# A nanobody against an archaeal enzyme, replacement by replacement

Let us begin with a lysine. It sat on a strand of our target, the putative 6-carboxy-5,6,7,8-tetrahydropterin synthase of Pyrococcus horikoshii, and offered a binder a charged tip, a greasy stem and an accessible backbone. Nothing here was measured; every structure and every effect was predicted.

Our target: MTMRYIIKRKIYWTKEFDSSHFLELEYESKCKRIHGHTYKVEVEIEGELNEEGMIFDFTHLSEIVKELDHRLIVSKEWVKEVGDLVIIEKNRKILKVPRDEVVIIDKPNVTAEYLAEWFGERIAENAGSNIKKIKVRIWEDPRSYAEVTFTLEPQGS

Our starting nanobody: QVQLQESGGGLVQAGGSLRLSCAASGFTSRIILMGWYRQAPGKEREFVAAILSDGDTIYADSVKGRFTISRDNAKNTVYLQMNSLKPEDTAVYYCAAATSQGGRVFDYWGQGTQVTVSS

This is the structural model for those sequences.
């Protein structure tokens, strides 16, 4: 019996992590204070199987979360690195924090939208040509999330 | 125009002392920290000491207990008192400053002053 069908494949992965942050805002907000979340990240990756028969190795996703977990998340625009320390002066705060207790992200602020984008970019840096779509959702609490979708286009076409 | 001007370098025998000064001028943004780095021939520039806007201080392990950083806020001048000098302290010493704007590292640097410690 000959059957004709198209196979579409995706993987789904999720993890919780505990981090702290604050926002840089032009208006008054409690979010300008240092505070923490139990974040949840959800990842959906669509693509074809690679030579090992996987779309994407889940262990790479776990490594990204390990960088964030139990750390203060800060924008690279706020930090001065001095010896083994990170110095931040923002929102009437002067912070002197060991380098290994922070994670510095290449975004201008640490909103859920930017964190989702940053996470997705880290996935994309390790994505082979078999990957078609990456979706990242970041929850700061059980009621709200930000979502970023990366559609990876073929080169030159 | 922003300037950092170091002074106080020179030749000293091991066990001796020197005091470096760095005067800052021309800054339009608030200086949040000032400090000292040093570079010996053939080596990478390394951190020595820094002082934050609130007066808190940071020292590299190699100089802790021997060097003291201080600041005169009225003059926008930072000092490095170097005691118990060793031949391995021989280097060009650079003053550095960071403002509330700018990148992840010190944004402004002086031209450097030579410190030579003879055995």
């Amino acid at each position: 019996m000959t059957m004709r069908y198209i196979i579409k494949r995706k993987i789904y992965w999720t993890k919780e992590f505990d981090s702290s942050h604050f926002l840089e805002l032009e208006y008054e907000s409690k979010c300008k204070r240092i505070h923490g979340h139990t974040y949840k990240v959800e990842v959906e990756i669509e693509g074809e199987l690679n030579e090992e028969g996987m779309i994407f190795d889940f262990t790479h996703l776990s490594e990204i979360v390990k960088e964030l977990d139990h750390r203060l998340i800060v924008s690279k625009e706020w930090v001065k690195e001095v010896g083994d320390l990170v110095i931040i002066e923002k929102n009437r705060k002067i912070l002197k924090v060991p380098r290994d207790e922070v994670v510095i992200i290449d975004k201008p602020n640490v909103t859920a939208e930017y964190l989702a984008e940053w996470f997705g970019e880290r996935i994309a840096e390790n994505a082979g040509s078999n990957i078609k779509k990456i979706k990242v959702r970041i929850w700061e609490d059980p009621r709200s999330y930000a979502e970023v979708t990366f559609t990876l286009e073929p080169q030159g076409s | 125009q922003v300037q950092l001007q170091e002074s106080g370098g020179g030749l000293v025998q091991a066990g001796g002392s020197l005091r470096l000064s760095c005067a800052a001028s021309g800054f339009t943004s608030r200086i949040i920290l000032m400090g000292w780095y040093r570079q010996a021939p053939g080596k990478e520039r390394e951190f020595v000491a820094a002082i934050l806007s609130d007066g808190d201080t940071i020292y590299a392990d190699s100089v802790k207990g021997r060097f003291t950083i201080s600041r005169d806020n009225a003059k926008n001048t930072v000092y490095l008192q170097m005691n118990s000098l060793k031949p391995e302290d021989t280097a060009v010493y650079y003053c550095a400053a960071a403002t509330s704007q700018g990148g992840r590292v010190f944004d402004y640097w002086g031209q450097g002053t030579q410190v030579t410690v003879s055995s």

With residues numbered sequentially along each chain, rather than by an antibody scheme, that lysine was Lys80. The binder's CDR3 loop met it with Ala98, Thr99, Gly103 and Asp107. Nearby, target Val82, Leu85, Ile87 and Ile94 formed a hydrophobic patch bordered by Glu81, Glu89 and Lys96. A script made each mutant from the best design so far, which we will call the baseline.

## Thr28→Ile/Ile32→Leu/Val105→Tyr

In the starting binder, Ile32 rested on target Lys80 and Glu89, Val105 grazed Lys80, and Thr28 had no steady partner. The prediction was an improvement, and this mutant became the baseline.

Leu32 kept only Glu89, while Tyr105 and its neighbour Arg104 settled against target Glu81. That added packing may have outweighed the loss of binder Arg30's salt bridge to Glu89.

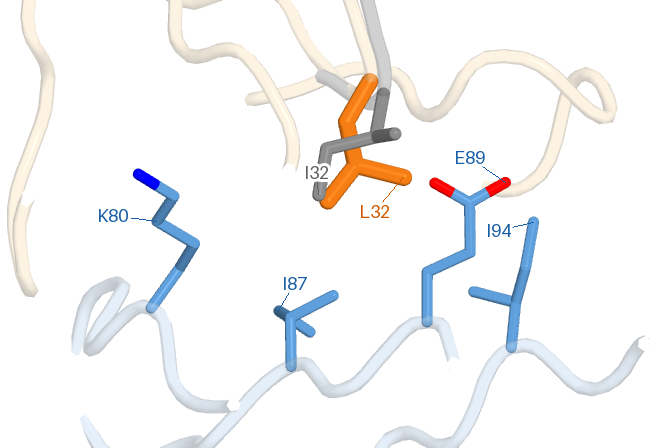
Ile32→Leu near Lys80, Ile87, Glu89 and Ile94, with the old side chain gray, the new one orange and target residues blue. Here and below, any dashes link polar atoms that lie close in one sampled model; the text counts only contacts that most of the models share.

## Ser53→Ile/Ser100→Arg

Ser53 only brushed target Ile94, as Ser100 did Lys80 and Glu89. In this mutant, predicted recognition of the target was about equal to the baseline's, so neither replacement was kept.

Ile53 leaned on Ile94 and Arg100 formed a salt bridge with Glu89, but binder Arg104 left target Val79. Plausible new contacts did not add up to a gain.

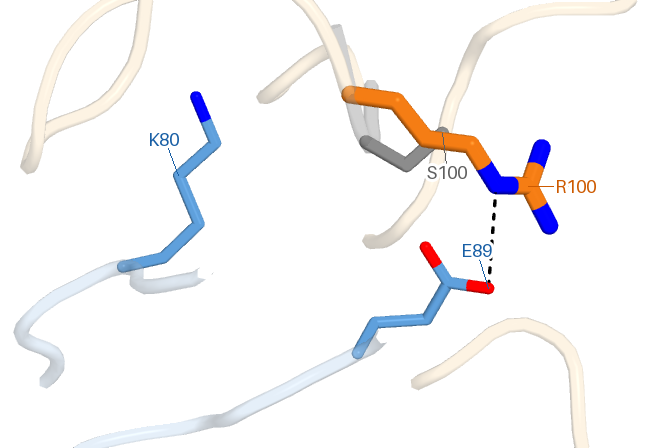
Ser100→Arg beside target Lys80 and Glu89.

## Leu32→Phe/Gln101→Gly/Tyr105→Val

Leu32 lay against target Glu89 and Tyr105 against Glu81, while Gln101 had no lasting contact. Swapping in these replacements left an about equally good predicted binder, and the baseline stood.

The larger Phe32 also reached target Ile87. Val105 gained a backbone hydrogen bond to Lys80 as binder Thr99 and Gly103 lost theirs, so gains and losses perhaps cancelled.

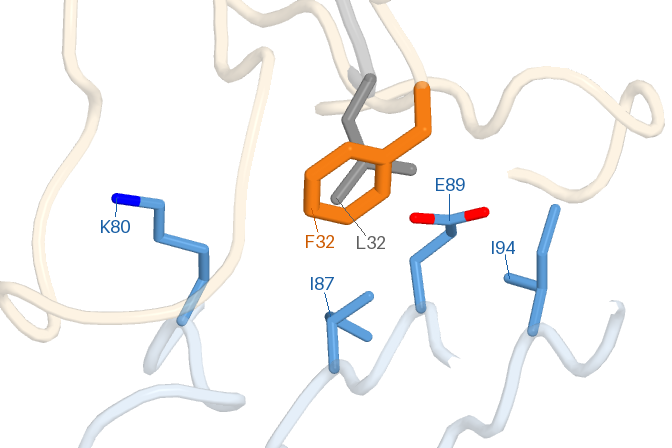
Leu32→Phe among target Lys80, Ile87, Glu89 and Ile94.

## Leu32→Tyr/Thr99→Tyr/Arg104→Tyr

Binder Arg104 held target Glu81 by both charge and backbone, and touched target Val79 and Ile104. Leu32 met Glu89, and Thr99 hydrogen-bonded to Lys80. The mutant roughly matched the baseline in the prediction and was set aside.

Tyr32 stayed on Glu89, Tyr99 lost contact, and Tyr104 packed and hydrogen-bonded with Glu81. That bond, with relief of repulsion from target Arg99, may have offset the missing salt bridge.

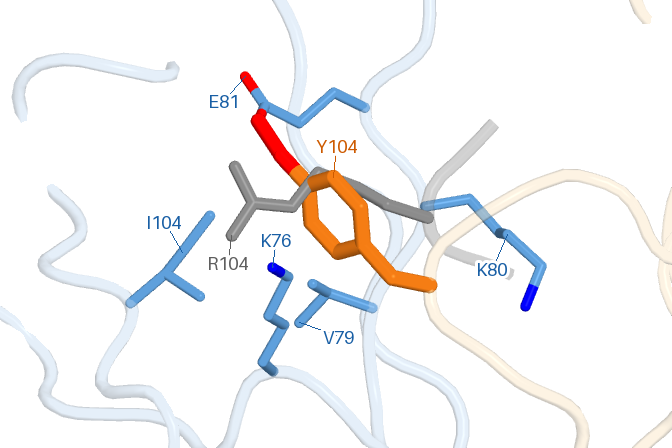
Arg104→Tyr with target Lys76, Val79, Lys80, Glu81 and Ile104.

## Ser100→Arg/Gly102→Glu

Ser100 skimmed target Lys80 and Glu89, and Gly102 made a backbone hydrogen bond to Lys80. The computed consequence for complex formation was a loss.

Arg100 again paired with Glu89 and Glu102 kept the bond, but binder Leu32 and Asp54 came off target Glu89 and Ile94. Since Arg100 had been tolerated earlier, suspicion fell on the loss of a flexible glycine.

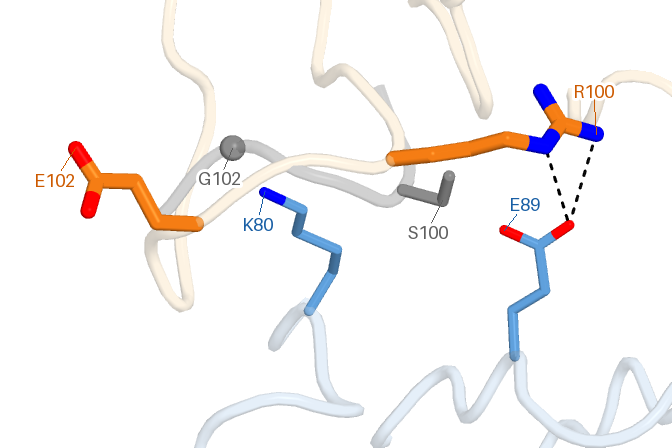
Ser100→Arg/Gly102→Glu near target Lys80 and Glu89.

## Leu33→Val/Ile58→Glu/Ser100→Trp

Ile58, in CDR2, lay across target Leu85, Ile87 and Lys96, whereas Leu33 and Ser100 made only glancing contacts. Predicted binding went down.

Val33 found target Val82 and Trp100 spread over Ile87, Glu89 and Ile94, yet Glu58 retained only Leu85. Putting a carboxylate on the hydrophobic patch probably cost more than the new packing returned.

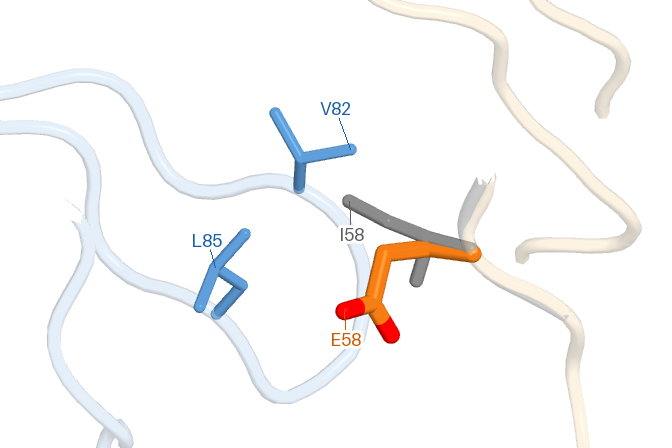
Ile58→Glu by target Val82 and Leu85, with the old binder laid onto the new pose.

## Asp56→Gln/Ile58→Val/Arg104→Met

Asp56 and Arg104 formed salt bridges with target Lys96 and Glu81, respectively, and Ile58 covered the hydrophobic patch. Here the prediction was a large setback.

The binder could not be placed reliably, so there were no new contacts to read. Removing charge pairs from both loops while trimming Ile58 may have weakened too many anchors at once.

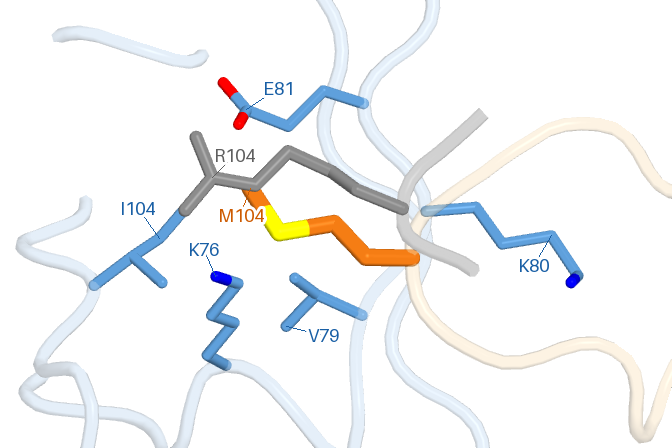
Arg104→Met shown with target Lys76, Val79, Lys80, Glu81 and Ile104.

## Ser29→Phe/Leu52→Ile/Asp54→Asn

In CDR2, Leu52 touched target Ile87 and Asp54 touched Ile94; Ser29, in CDR1, had no regular partner. Predicted recognition improved over the baseline, and all three replacements were carried forward.

Ile52 reached target Lys96 as well as Ile87, Asn54 stayed on Ile94, and Phe29 remained unengaged. Binder Arg30 regained its salt bridge to Glu89, while Asp56 lost its own to Lys96. A neutral amide may have suited the greasy Ile94 better than a charge, though no mutant isolated that effect.

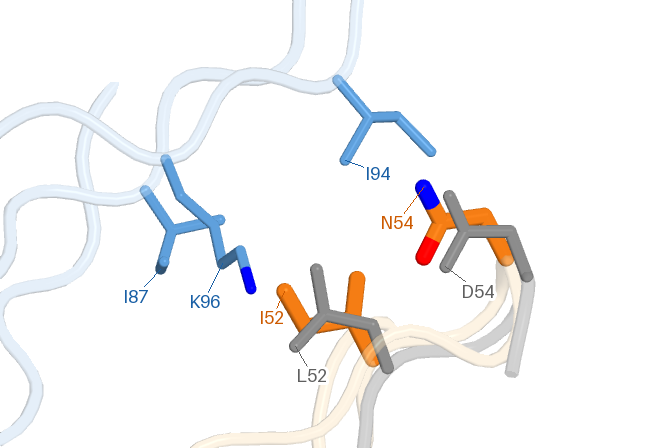
Leu52→Ile/Asp54→Asn against target Ile87, Ile94 and Lys96.

## Ser53→Ile/Gln101→Gly

Ser53 sat at the edge of target Ile94, and Gln101 made a backbone hydrogen bond to Lys80. Swapping in this pair gave a stronger predicted binder, which became the baseline.

Ile53 merely brushed Ile94 and Gly101 merely brushed Lys80, so the contacts did not explain the gain. Each replacement had appeared in an earlier neutral mutant, which suggested that context mattered.

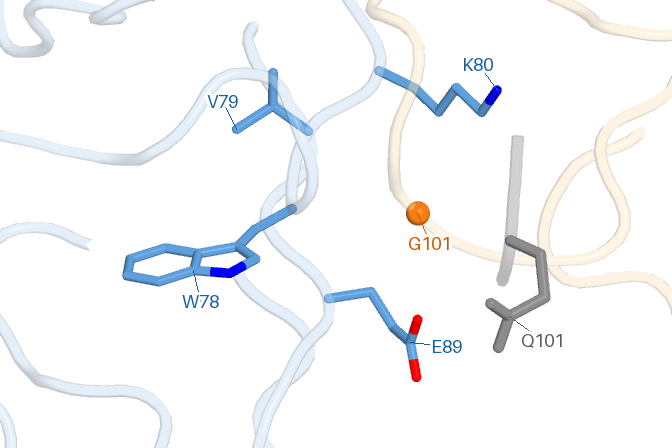
Gln101→Gly near target Trp78, Val79, Lys80 and Glu89, with the old binder laid onto the new pose.

## Asn54→Asp/Ser100→Arg/Tyr105→Val

All three old residues made light contact: Asn54 with target Ile94, Ser100 with Glu89, and Tyr105 with Lys80 and Glu81. The mutant was predicted to underperform the baseline by a wide margin.

Arg100 found no salt bridge this time. Val105 packed against Glu81, but binder Arg104 lost its salt bridge and backbone pairing there, and Ile52 left target Ile87. The damage seemed to have spread beyond the replaced positions.

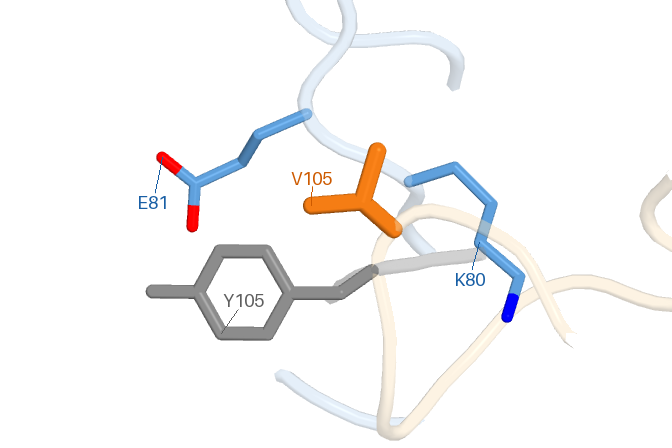
Tyr105→Val beside target Lys80 and Glu81.

## Arg30→Ala/Leu32→Ala/Gly102→Tyr

Arg30 and Leu32 held target Glu89, by charge and by packing, while Gly102 grazed Lys80. The modelled consequence for the complex was a large loss.

Neither alanine kept a steady contact. Tyr102 made a backbone hydrogen bond to Lys80, but binder Asp107 lost its salt bridge to that lysine. Shortening the CDR1 side chains probably removed a useful grip, and the bulky tyrosine may have disturbed CDR3.

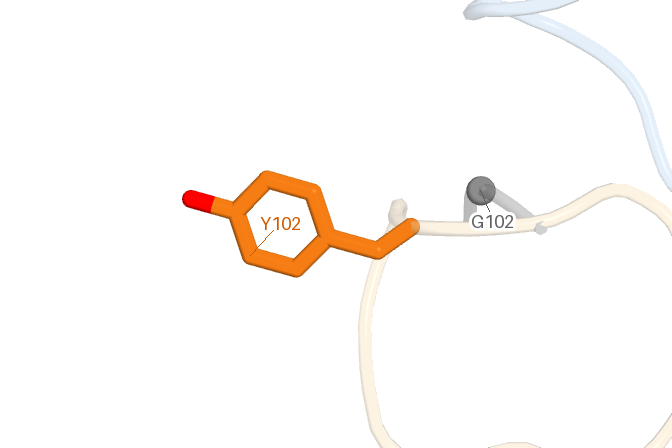
Gly102→Tyr, with the old binder laid onto the new pose and no target residue near enough to draw.

## Ile28→Thr/Gly101→Gln

These replacements restored two starting residues. Ile28 had no stable contact, and Gly101 lightly touched target Lys80. Computed binding went down.

Thr28 was also unengaged, and Gln101 recovered its backbone hydrogen bond to Lys80 while binder Asp107 lost its salt bridge there. Glycine may have let this version of the loop fit the lysine better, although position 28 could have contributed.

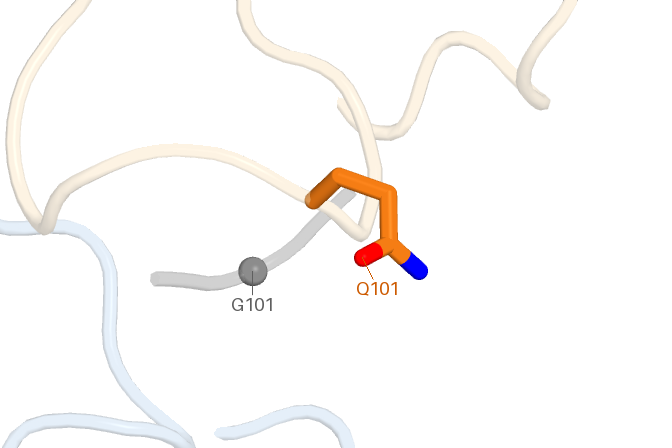
Gly101→Gln, with the old binder overlaid on the new pose and no target residue within drawing range.

## Asp56→Tyr/Thr57→Trp/Ser100→Gln

Thr57 made a backbone hydrogen bond to target Lys96, which Asp56 just reached; Ser100 skimmed Glu89. The predicted result was a major setback.

Trp57 kept the bond, Tyr56 found no steady partner, and Gln100 stayed peripheral. Binder Arg104 left target Ile104, while Gly102 paired with the backbone of target Glu77. These modest shifts did not account for so large a drop.

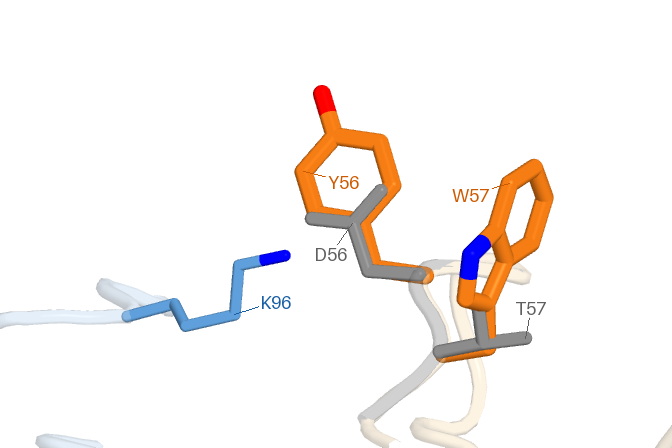
Asp56→Tyr/Thr57→Trp next to target Lys96.

## Ile58→Met/Gly103→Lys/Phe106→Leu

Ile58 covered target Val82, Leu85, Ile87 and Lys96, Phe106 pressed on Val82, and Gly103 grazed Val79 and Lys80. Predicted recognition was poorer than in the baseline.

Met58 kept the same partners and Lys103 made a backbone hydrogen bond to Lys80, but Leu106 scarcely reached Val82. Losing the aromatic ring was one plausible cause, and the greater floppiness of methionine another.

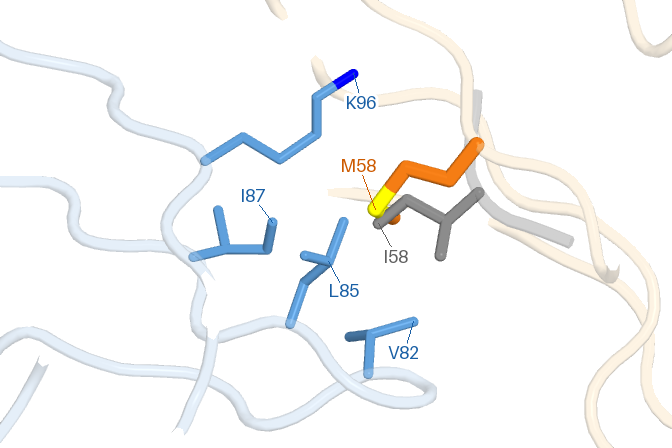
Ile58→Met over target Val82, Leu85, Ile87 and Lys96.

## Arg30→Asn/Ser100→Asn/Gly101→Glu

Arg30 formed a salt bridge with target Glu89, while Ser100 and Gly101 brushed Glu89 and Lys80, respectively. Swapping in this set left a weaker predicted binder.

Asn100 stayed marginal, and neither Asn30 nor Glu101 held on to the target. The lost charge pair was a likely contributor, in keeping with the Ala30 mutant, though both mutants also gave up a glycine.

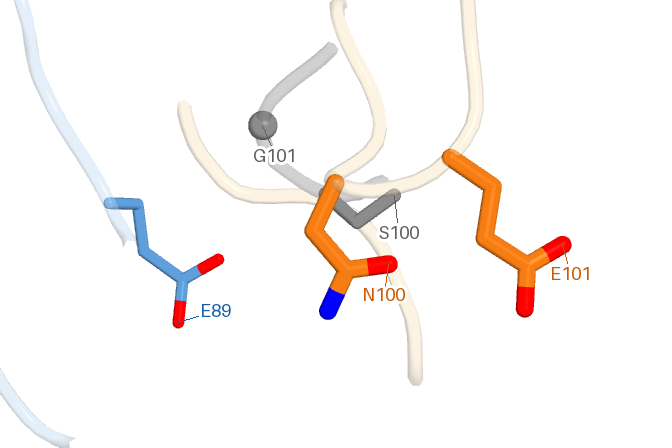
Ser100→Asn/Gly101→Glu near target Glu89, with the old binder laid onto the new pose.

## Ala98→Glu/Gly102→Arg

Ala98 sat against target Lys80, and Gly102 lay at its fringe. In the prediction, this mutant fell far short of the baseline.

Glu98 touched the lysine without forming a salt bridge, and Arg102 only skimmed target Glu77 and Lys80. Binder Arg104 lost its backbone pairing with Glu81, and Phe106 came off target Val82. The larger side chains probably pushed CDR3 out of position.

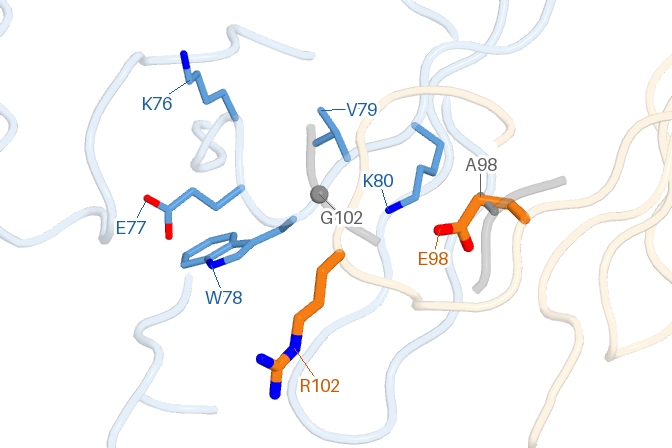
Ala98→Glu/Gly102→Arg along target Lys76, Glu77, Trp78, Val79 and Lys80.

## Leu32→Phe/Tyr105→Leu

Leu32 rested on target Glu89, and Tyr105 lightly met Lys80 and Glu81. For complex formation, the computed effect was a loss.

Phe32 added target Ile87 and Ile94, and both Leu105 and binder Gly101 gained backbone hydrogen bonding to Lys80. The interface looked richer, so its contacts left the decline unexplained.

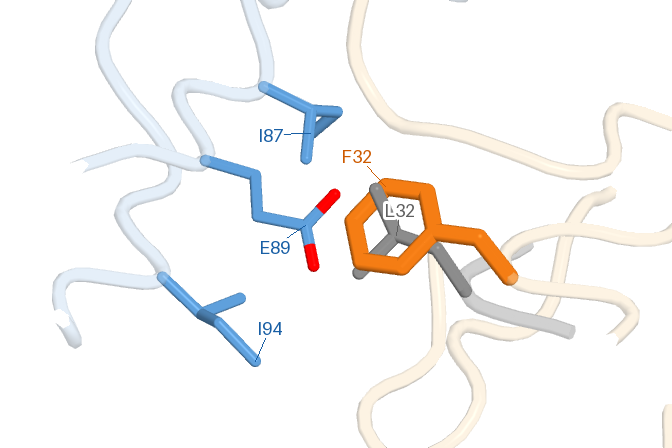
Leu32→Phe facing target Ile87, Glu89 and Ile94.

## Thr57→Glu/Ile58→Leu/Ser100→Asp

Thr57 had its backbone hydrogen bond to target Lys96, Ile58 spanned the hydrophobic patch, and Ser100 bordered Glu89. Expected binding went down.

Glu57 lost the bond, Leu58 let go of target Ile87 and Lys96, and Asp100 brought a negative charge close to Glu89. Poorer fit and repulsion probably outweighed binder Asp56's restored salt bridge to Lys96.

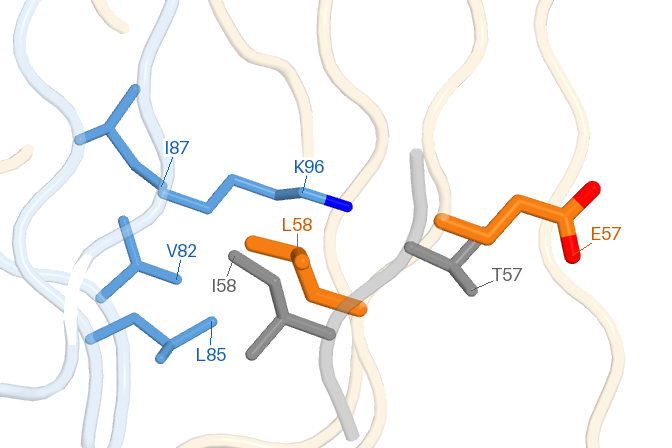
Thr57→Glu/Ile58→Leu with target Val82, Leu85, Ile87 and Lys96.

## What this target wanted

The best design was the baseline reached with Ser53→Ile/Gln101→Gly, which also carried Thr28→Ile/Ile32→Leu/Val105→Tyr and Ser29→Phe/Leu52→Ile/Asp54→Asn. It was predicted to bind far better than the start, with moderate confidence in the modelled interface.

Its sequence: QVQLQESGGGLVQAGGSLRLSCAASGFIFRILLMGWYRQAPGKEREFVAAIIINGDTIYADSVKGRFTISRDNAKNTVYLQMNSLKPEDTAVYYCAAATSGGGRYFDYWGQGTQVTVSS

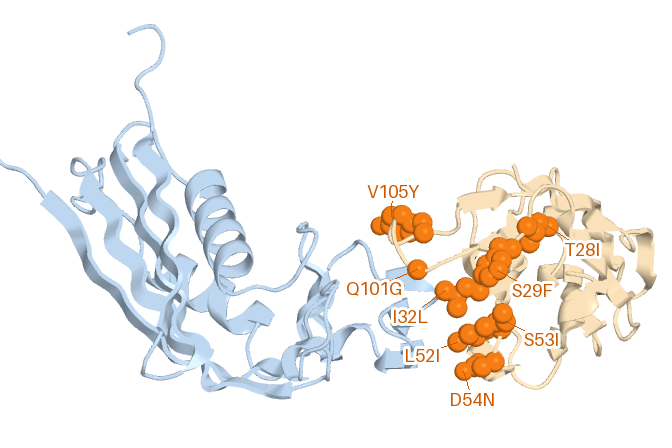
The whole final complex, with the target pale blue, the binder pale orange and side chains that differ from the start as orange spheres.

So what should we take away? Replacements always came in groups, so the lessons for single positions are inferences. Around target Lys80, the predictions favored a small Ala98 and Leu33 for packing, an acidic Asp107 for the charge, and glycines at binder positions 101 to 103. Over the target's hydrophobic patch, they favored aromatic Phe47 and Phe106 on Val82, and branched Ile52 and Ile58 on Ile87. Every mutant that replaced Ile58 fared worse.

At the rim, the predictions favored binder Arg30 and Leu32 on target Glu89, a backbone hydrogen bond from Thr57 to target Lys96, and Arg104 on target Glu81, where a hydrogen-bonding tyrosine was once tolerated. They argued against acids at binder positions 58 and 100, bulk at 98 and 102, large aromatics at 56 and 57, and any new contact bought by loosening the hold on target Lys80 and Glu81.